# Designing a minibinder for a WYL domain-containing protein

A tryptophan sits on a strand of the target, a bacterial WYL domain-containing protein, in a site rich in leucine, valine and isoleucine. A 94-residue minibinder meets this surface with its first and third helices. All structures and effects on binding here are computed, not measured.

Target sequence: MIVETPLKFVYKNWKNETKERTVVPIGVWHGKTEFHPEEQWFLKARDLEKGEERDFALLDIQKFVKA

Starting binder: DDLDDPALAMKELMEAFVILIKAVHLAKKGKISRKAIREKIRDGENFLNNFQRAIERRRREPGVSPFMRAIENLLQEFLNIAYEILSILKRLDQ

Modelled complex:
């Protein structure tokens, strides 16, 4: 892990399914998305399993686990 | 809790962040007691103040690598936002 601080958490998706995610945090921002019309806080992070950047609604993070 | 384990530091900061965000959410919906709001404010402020002191102590160390500097900056960025959330919660208590 040269320049990365991995973060692991249980996340509840839009289908009400929970799954562990392993990510590298990039930033936190406040706003809306197409699928989240209410203003809220998001974690922008690189999803290590998918290899892409994703935004996670902080309200939908259930718990953090050891990475 | 020092920055020698940056993944743990980020995890602990994010845990505090989510606790405060959820408290704000519940407070706006009237689904949390005033006593519980005040407990979240006290615990959150203590944690964030301790975290800020840890970053400041680390920044006084000489010879900080670019990697560790980037981590410190990211943690400070997240911490600044956590303080903003704490202030929102304090306003909702009034």
């Amino acid at each position: 892990m040269i320049v990365e601080t991995p973060l692991k958490f249980v996340y509840k998706n839009w289908k009400n399914e929970t799954k562990e995610r392993t990510v590298v945090p990039i930033g936190v921002w406040h706003g809306k998305t197409e699928f989240h019309p209410e203003e809220q806080w998001f974690l922008k992070a690189r999803d290590l399993e998918k290899g892409e950047e994703r935004d996670f609604a902080l309200l939908d993070i259930q718990k953090f686990v050891k990475a | 809790d020092d920055l020698d384990d940056p993944a743990l530091a980020m995890k602990e900061l994010m845990e505090a962040f989510v606790i405060l965000i959820k408290a704000v959410h519940l407070a706006k919906k009237g689904k949390i007691s005033r006593k519980a709001i005040r407990e979240k404010i006290r615990d959150g402020e203590n944690f964030l103040n301790n975290f800020q002191r840890a970053i400041e102590r680390r920044r006084r160390e000489p010879g900080v690598s670019p990697f560790m500097r980037a981590i410190e900056n990211l943690l400070q960025e997240f911490l600044n936002i956590a303080y903003e959330i704490l202030s929102i919660l304090k306003r909702l208590d009034q």

Each step mutates the current lead, meaning the best design so far. Residues belong to the binder unless labelled as the target's.

## The ends of helix 1

Step 1. K22 rests against target L59 and hydrogen-bonds to the backbone of target I61. Does K22M favour or disfavour binding?

Result: It strongly disfavours predicted binding. Methionine still touches target L59 but cannot donate the hydrogen bond, which probably explains the loss.

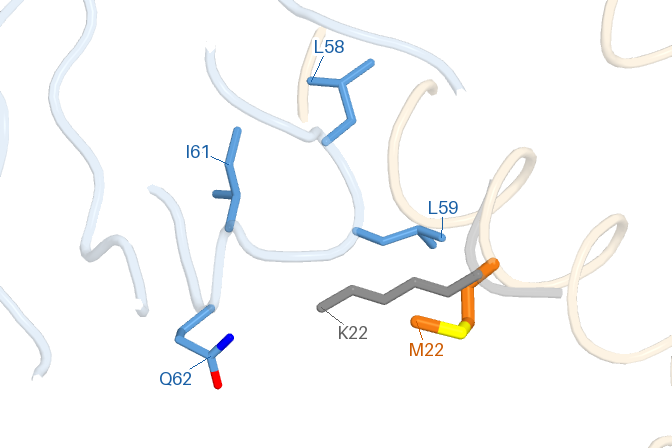
K22M near target L59 and I61, with the old side chain gray, the new one orange and target residues blue. Only one of the repeated predictions is pictured each time, with dashes for its possible hydrogen bonds; some don't hold up in repeat predictions, and the text doesn't count them.

Step 2. K22L replaces the same hydrogen-bonding lysine. How should it rank against the current lead?

Result: Far below in predicted binding. Leucine also keeps target L59 and loses the bond, while F17 leaves target L58. Hydrophobic contact alone seems insufficient here.

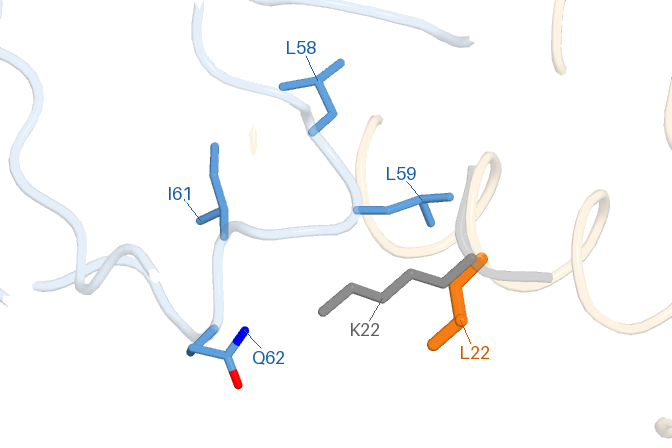
K22L near target L58, L59 and I61.

Step 3. P6 grazes target T5, and A7 grazes target T5 and P6. What does P6Y+A7E do to the strength of the complex?

Result: It is predicted to weaken it greatly. Glutamate settles against both loop residues, while tyrosine hardly reaches target T5. These contacts do not explain the loss, and neither mutation can be singled out.

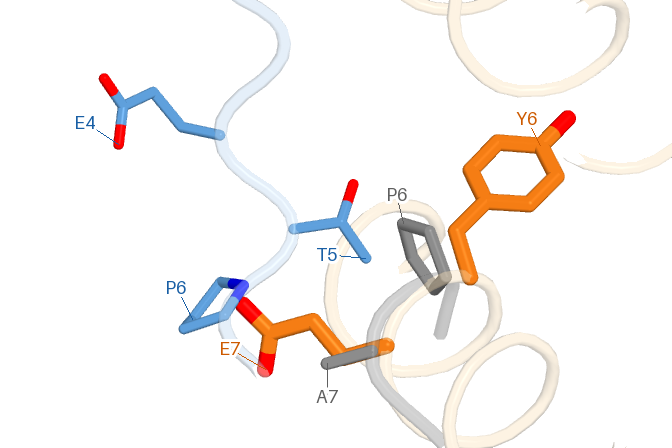
P6Y+A7E beside target E4, T5 and P6.

## Around the target's tryptophan

Step 4. On helix 3, F78 covers target P25, I26, G27, V28 and L43, and I81 meets target V28 and W41. Is F78S+I81N expected to enhance or reduce affinity?

Result: A large reduction is expected. Serine makes no lasting contact, while asparagine keeps target W41 and hydrogen-bonds to the backbone of target V28. Losing the ring's broad coverage is a likely cause, though the pair leaves this unproven.

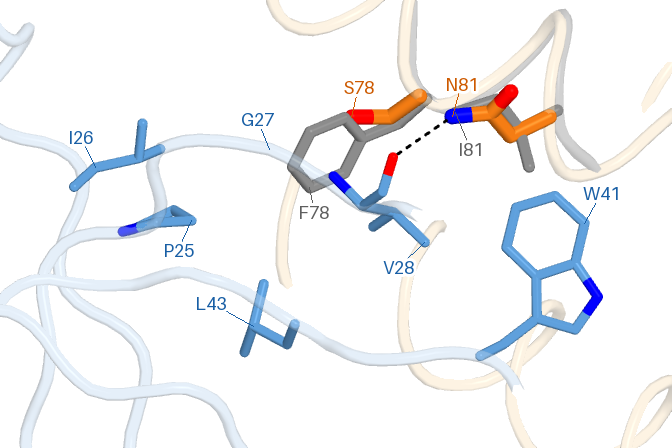
F78S+I81N against target P25 to V28, W41 and L43.

Step 5. I21, on helix 1, contacts target W41, L58 and L59. Where does I21A stand relative to the current lead?

Result: Ahead in predicted binding, so I21A is carried forward. Alanine touches only target L58, and I71 loosens from target T5. The contacts do not explain the gain, but a smaller side chain may relieve crowding.

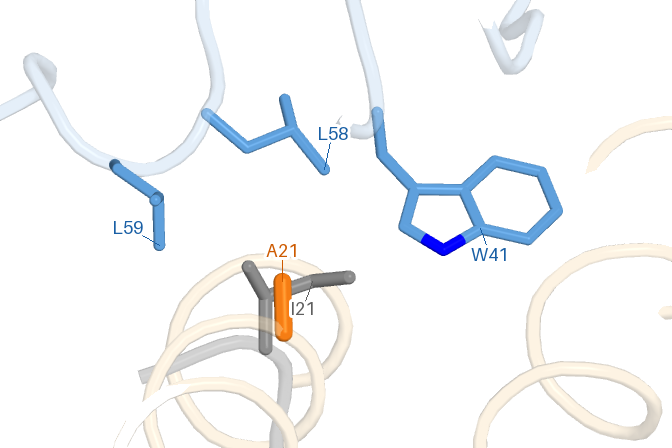
I21A beside target W41, L58 and L59.

## The target's terminal segments

Step 6. K11, on helix 1, lies against target F64 and V65. How does K11V bind compared with the current lead?

Result: More weakly, as modelled. Valine contacts target L7, F64 and K66, and E15 gains a salt bridge to target K66. Valine's poor suitability for helices may outweigh these additions.

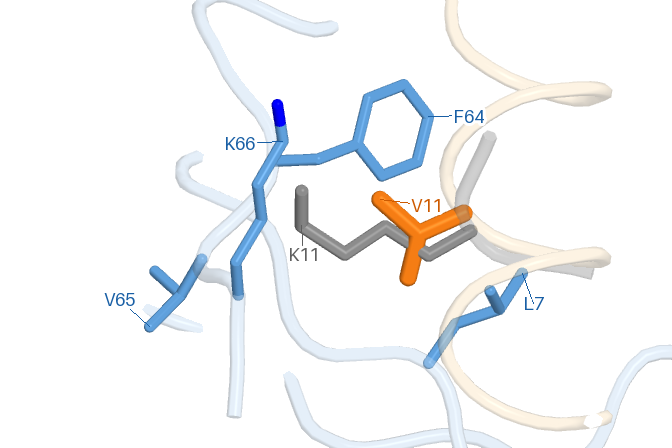
K11V among target L7, F64, V65 and K66.

Step 7. I71, on helix 3, only brushes target V3 and T5. Does I71M favour or disfavour binding?

Result: It is predicted to do neither, so I71 stays. Methionine reaches target T5 as M10 loses it, possibly an even trade.

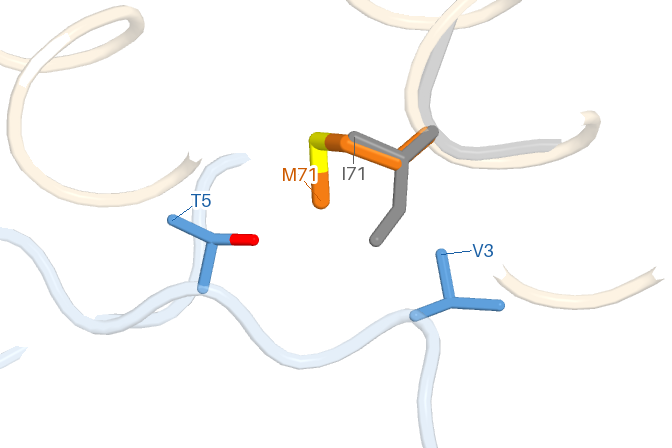
I71M near target V3 and T5.

Step 8. On helix 1, M10 contacts target T5 and P25, and E15 leans on target F64. How should M10H+E15D rank against the current lead?

Result: Far below in predicted binding. The binder cannot be placed reliably, so its new contacts are unknown. A more polar histidine and a shorter aspartate could each disturb packing.

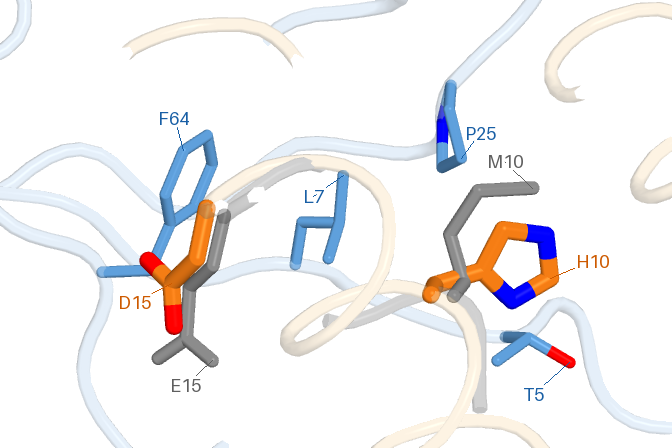
M10H+E15D with target T5, L7, P25 and F64.

## The target's aromatic side chains

Step 9. I85, on helix 3, touches target W41. What does I85F do to the strength of the complex?

Result: The modelled complex is much weaker. Phenylalanine keeps target W41 and adds target L58, but F78 loses target L43. The extra bulk may disturb how helix 3 sits.

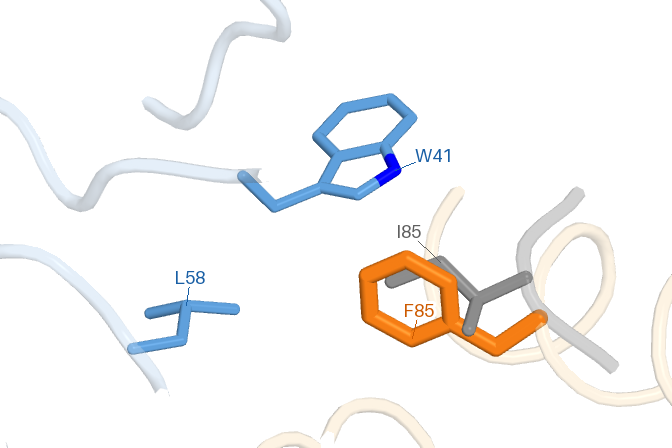
I85F beside target W41 and L58.

Step 10. E15 meets target F64, and I85 meets target W41. Is E15D+I85R expected to enhance or reduce affinity?

Result: It is expected to reduce it sharply. The binder docks differently, with aspartate grazing target V28 and arginine touching target T5 and hydrogen-bonding to the backbone of target P6. Either mutation could make the original arrangement less favourable.

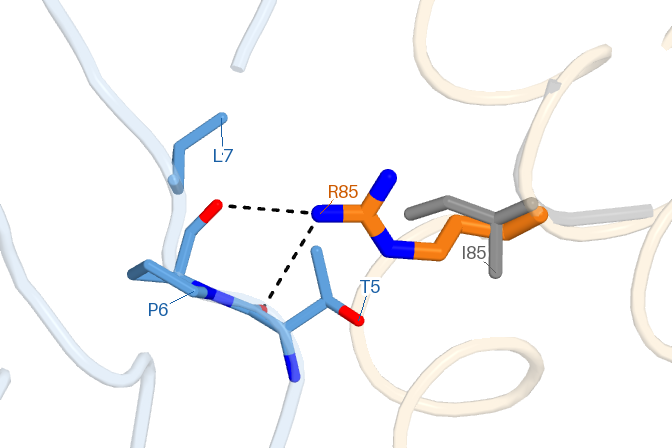
I85R near target T5, P6 and L7, with the old binder laid onto the new pose.

## Along the face of helix 1

Step 11. A7 skims target T5 and P6, while M10 rests on target T5 and P25. Where does A7D+M10I stand relative to the current lead?

Result: Far behind in predicted binding. Aspartate still only skims the loop, isoleucine switches to target L7, and F78 loses target L43. Branching at position 10 or charge at position 7 may be responsible.

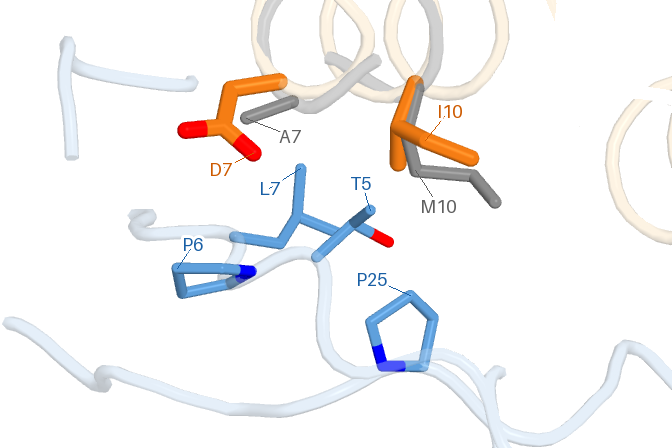
A7D+M10I near target T5, P6, L7 and P25.

Step 12. E15 lies against the ring of target F64. How does E15L bind compared with the current lead?

Result: It is predicted to bind far more weakly. Leucine keeps target F64 and K11 gains target L7, but M10, K11 and F78 lose target T5, V65 and L43, respectively. Leucine's different shape may shift the wider interface.

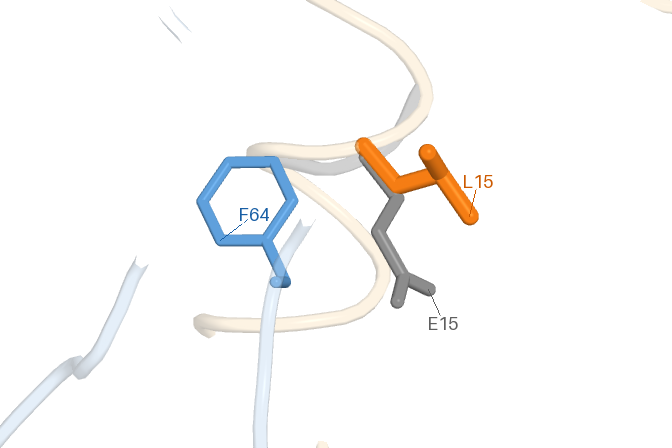
E15L against target F64.

Step 13. K11 contacts target F64 and V65. Does K11Q favour or disfavour binding?

Result: Neither, by prediction, so K11 stays. Glutamine touches target L7 and F64. Taken with K11V, this suggests that a long, helix-friendly side chain matters more than positive charge.

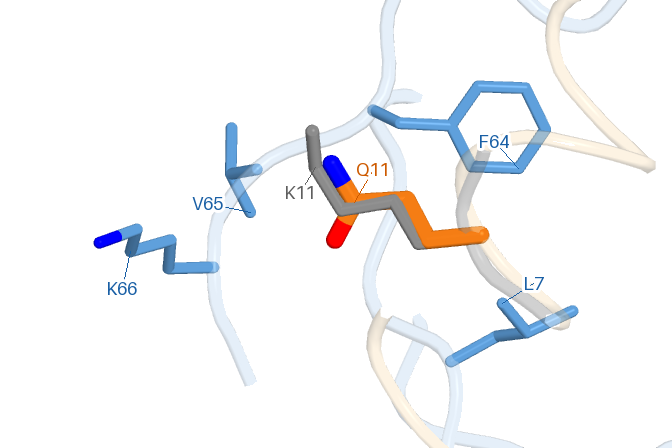
K11Q among target L7, F64, V65 and K66.

Step 14. M10 spans target T5 and P25. How should M10L rank against the current lead?

Result: Below it in computed binding. Leucine keeps both contacts and adds target L7, yet F78 loses target L43. Flexible, unbranched methionine may fit this space more easily.

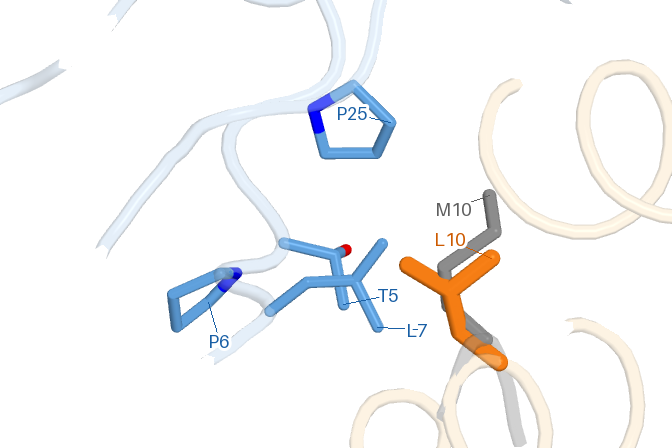
M10L near target T5, L7 and P25.

## The edges of the interface

Step 15. On helix 3, F67 touches target V3, and I81 touches target V28 and W41. What does F67R+I81T do to the strength of the complex?

Result: It is predicted to strengthen it, and both mutations are carried forward. Arginine forms a salt bridge with target E4, while threonine retains isoleucine's partners. M14, I71 and L74 gain target V28, E4 and I2, respectively. Charge pairing plausibly helps, but neither mutation is tested alone.

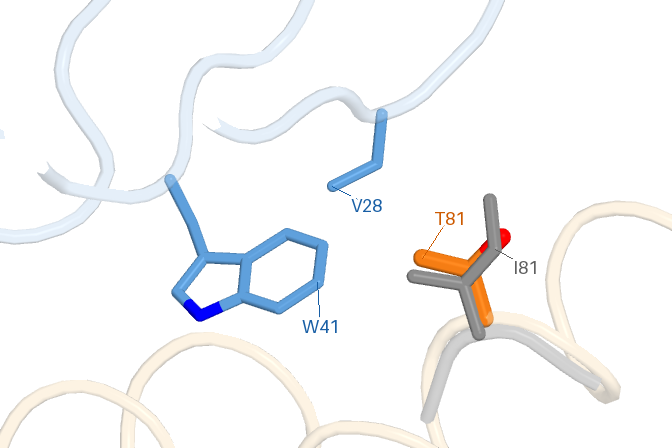
I81T beside target V28 and W41.

Step 16. H25, on helix 1, rests on target L59. Is H25F expected to enhance or reduce affinity?

Result: It is expected to do neither, so H25 stays. Phenylalanine makes the same contact, suggesting that either ring serves.

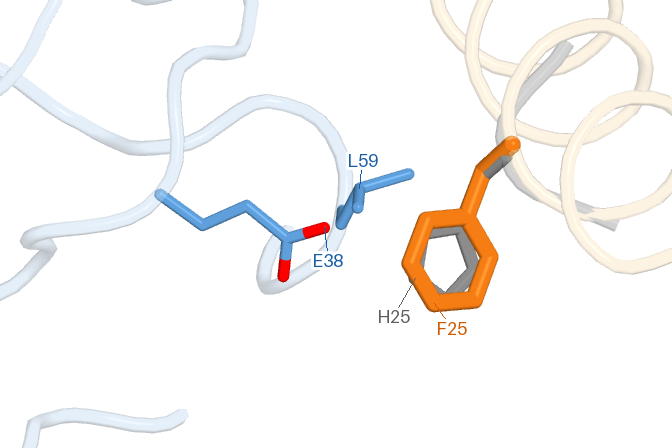
H25F near target E38 and L59.

Step 17. A7 now sits against target P6, while E84, on helix 3, grazes target W41. Where does A7W+E84M stand relative to the current lead?

Result: Far behind in predicted binding. Tryptophan covers target T5 and P6, while methionine still hardly reaches target W41. M10 loses target T5, K11 loses target V65, and R67 no longer packs against target E4. Tryptophan may crowd the loop, though its effect is not isolated.

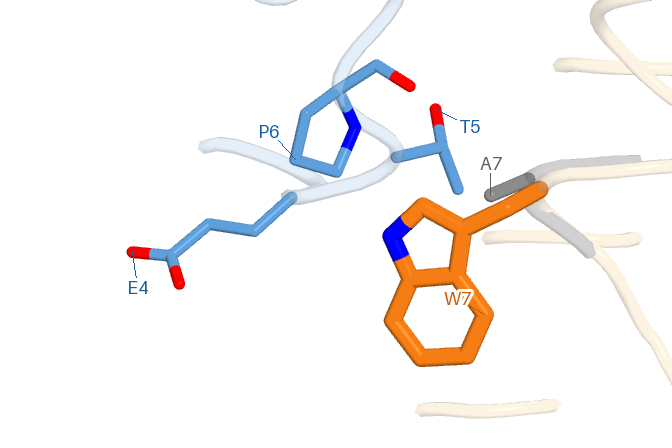
A7W beside target E4, T5 and P6.

## What this target wants from a binder

The best design is I21A+F67R+I81T. It ranks far above the start in predicted binding, and its interface is modelled with confidence.

Final binder: DDLDDPALAMKELMEAFVILAKAVHLAKKGKISRKAIREKIRDGENFLNNFQRAIERRRREPGVSPRMRAIENLLQEFLNTAYEILSILKRLDQ

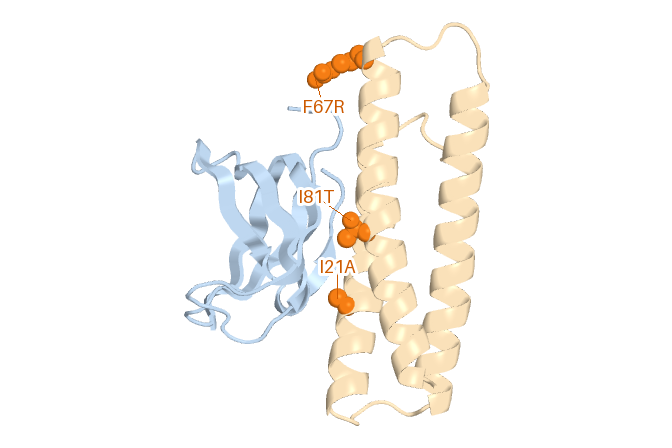
The final complex, with the target pale blue, the binder pale orange and side chains that differ from the start as orange spheres.

The predictions favour a hydrophobic centre, with F78 across target P25 to V28 and L43, and M14, F17 and V18 over the neighbouring nonpolar surface. Around it, they favour lysine at position 22 for its backbone hydrogen bond, small alanine at 21, flexible methionine at 10, glutamate at 15 and isoleucine at 85. Arginine at 67, facing target E4, and threonine at 81 are favoured as a pair. Position 11 accepts lysine or glutamine, 25 histidine or phenylalanine, and 71 isoleucine or methionine.

The predictions argue against hydrophobic replacements at 22, valine at 11, leucine at 10 or 15, and phenylalanine at 85. Paired mutations also caution, less directly, against shrinking F78, shortening E15, or putting bulk or negative charge at 7. Extra contacts alone do not ensure better predicted binding, so judge each side chain by how the whole interface fits around it.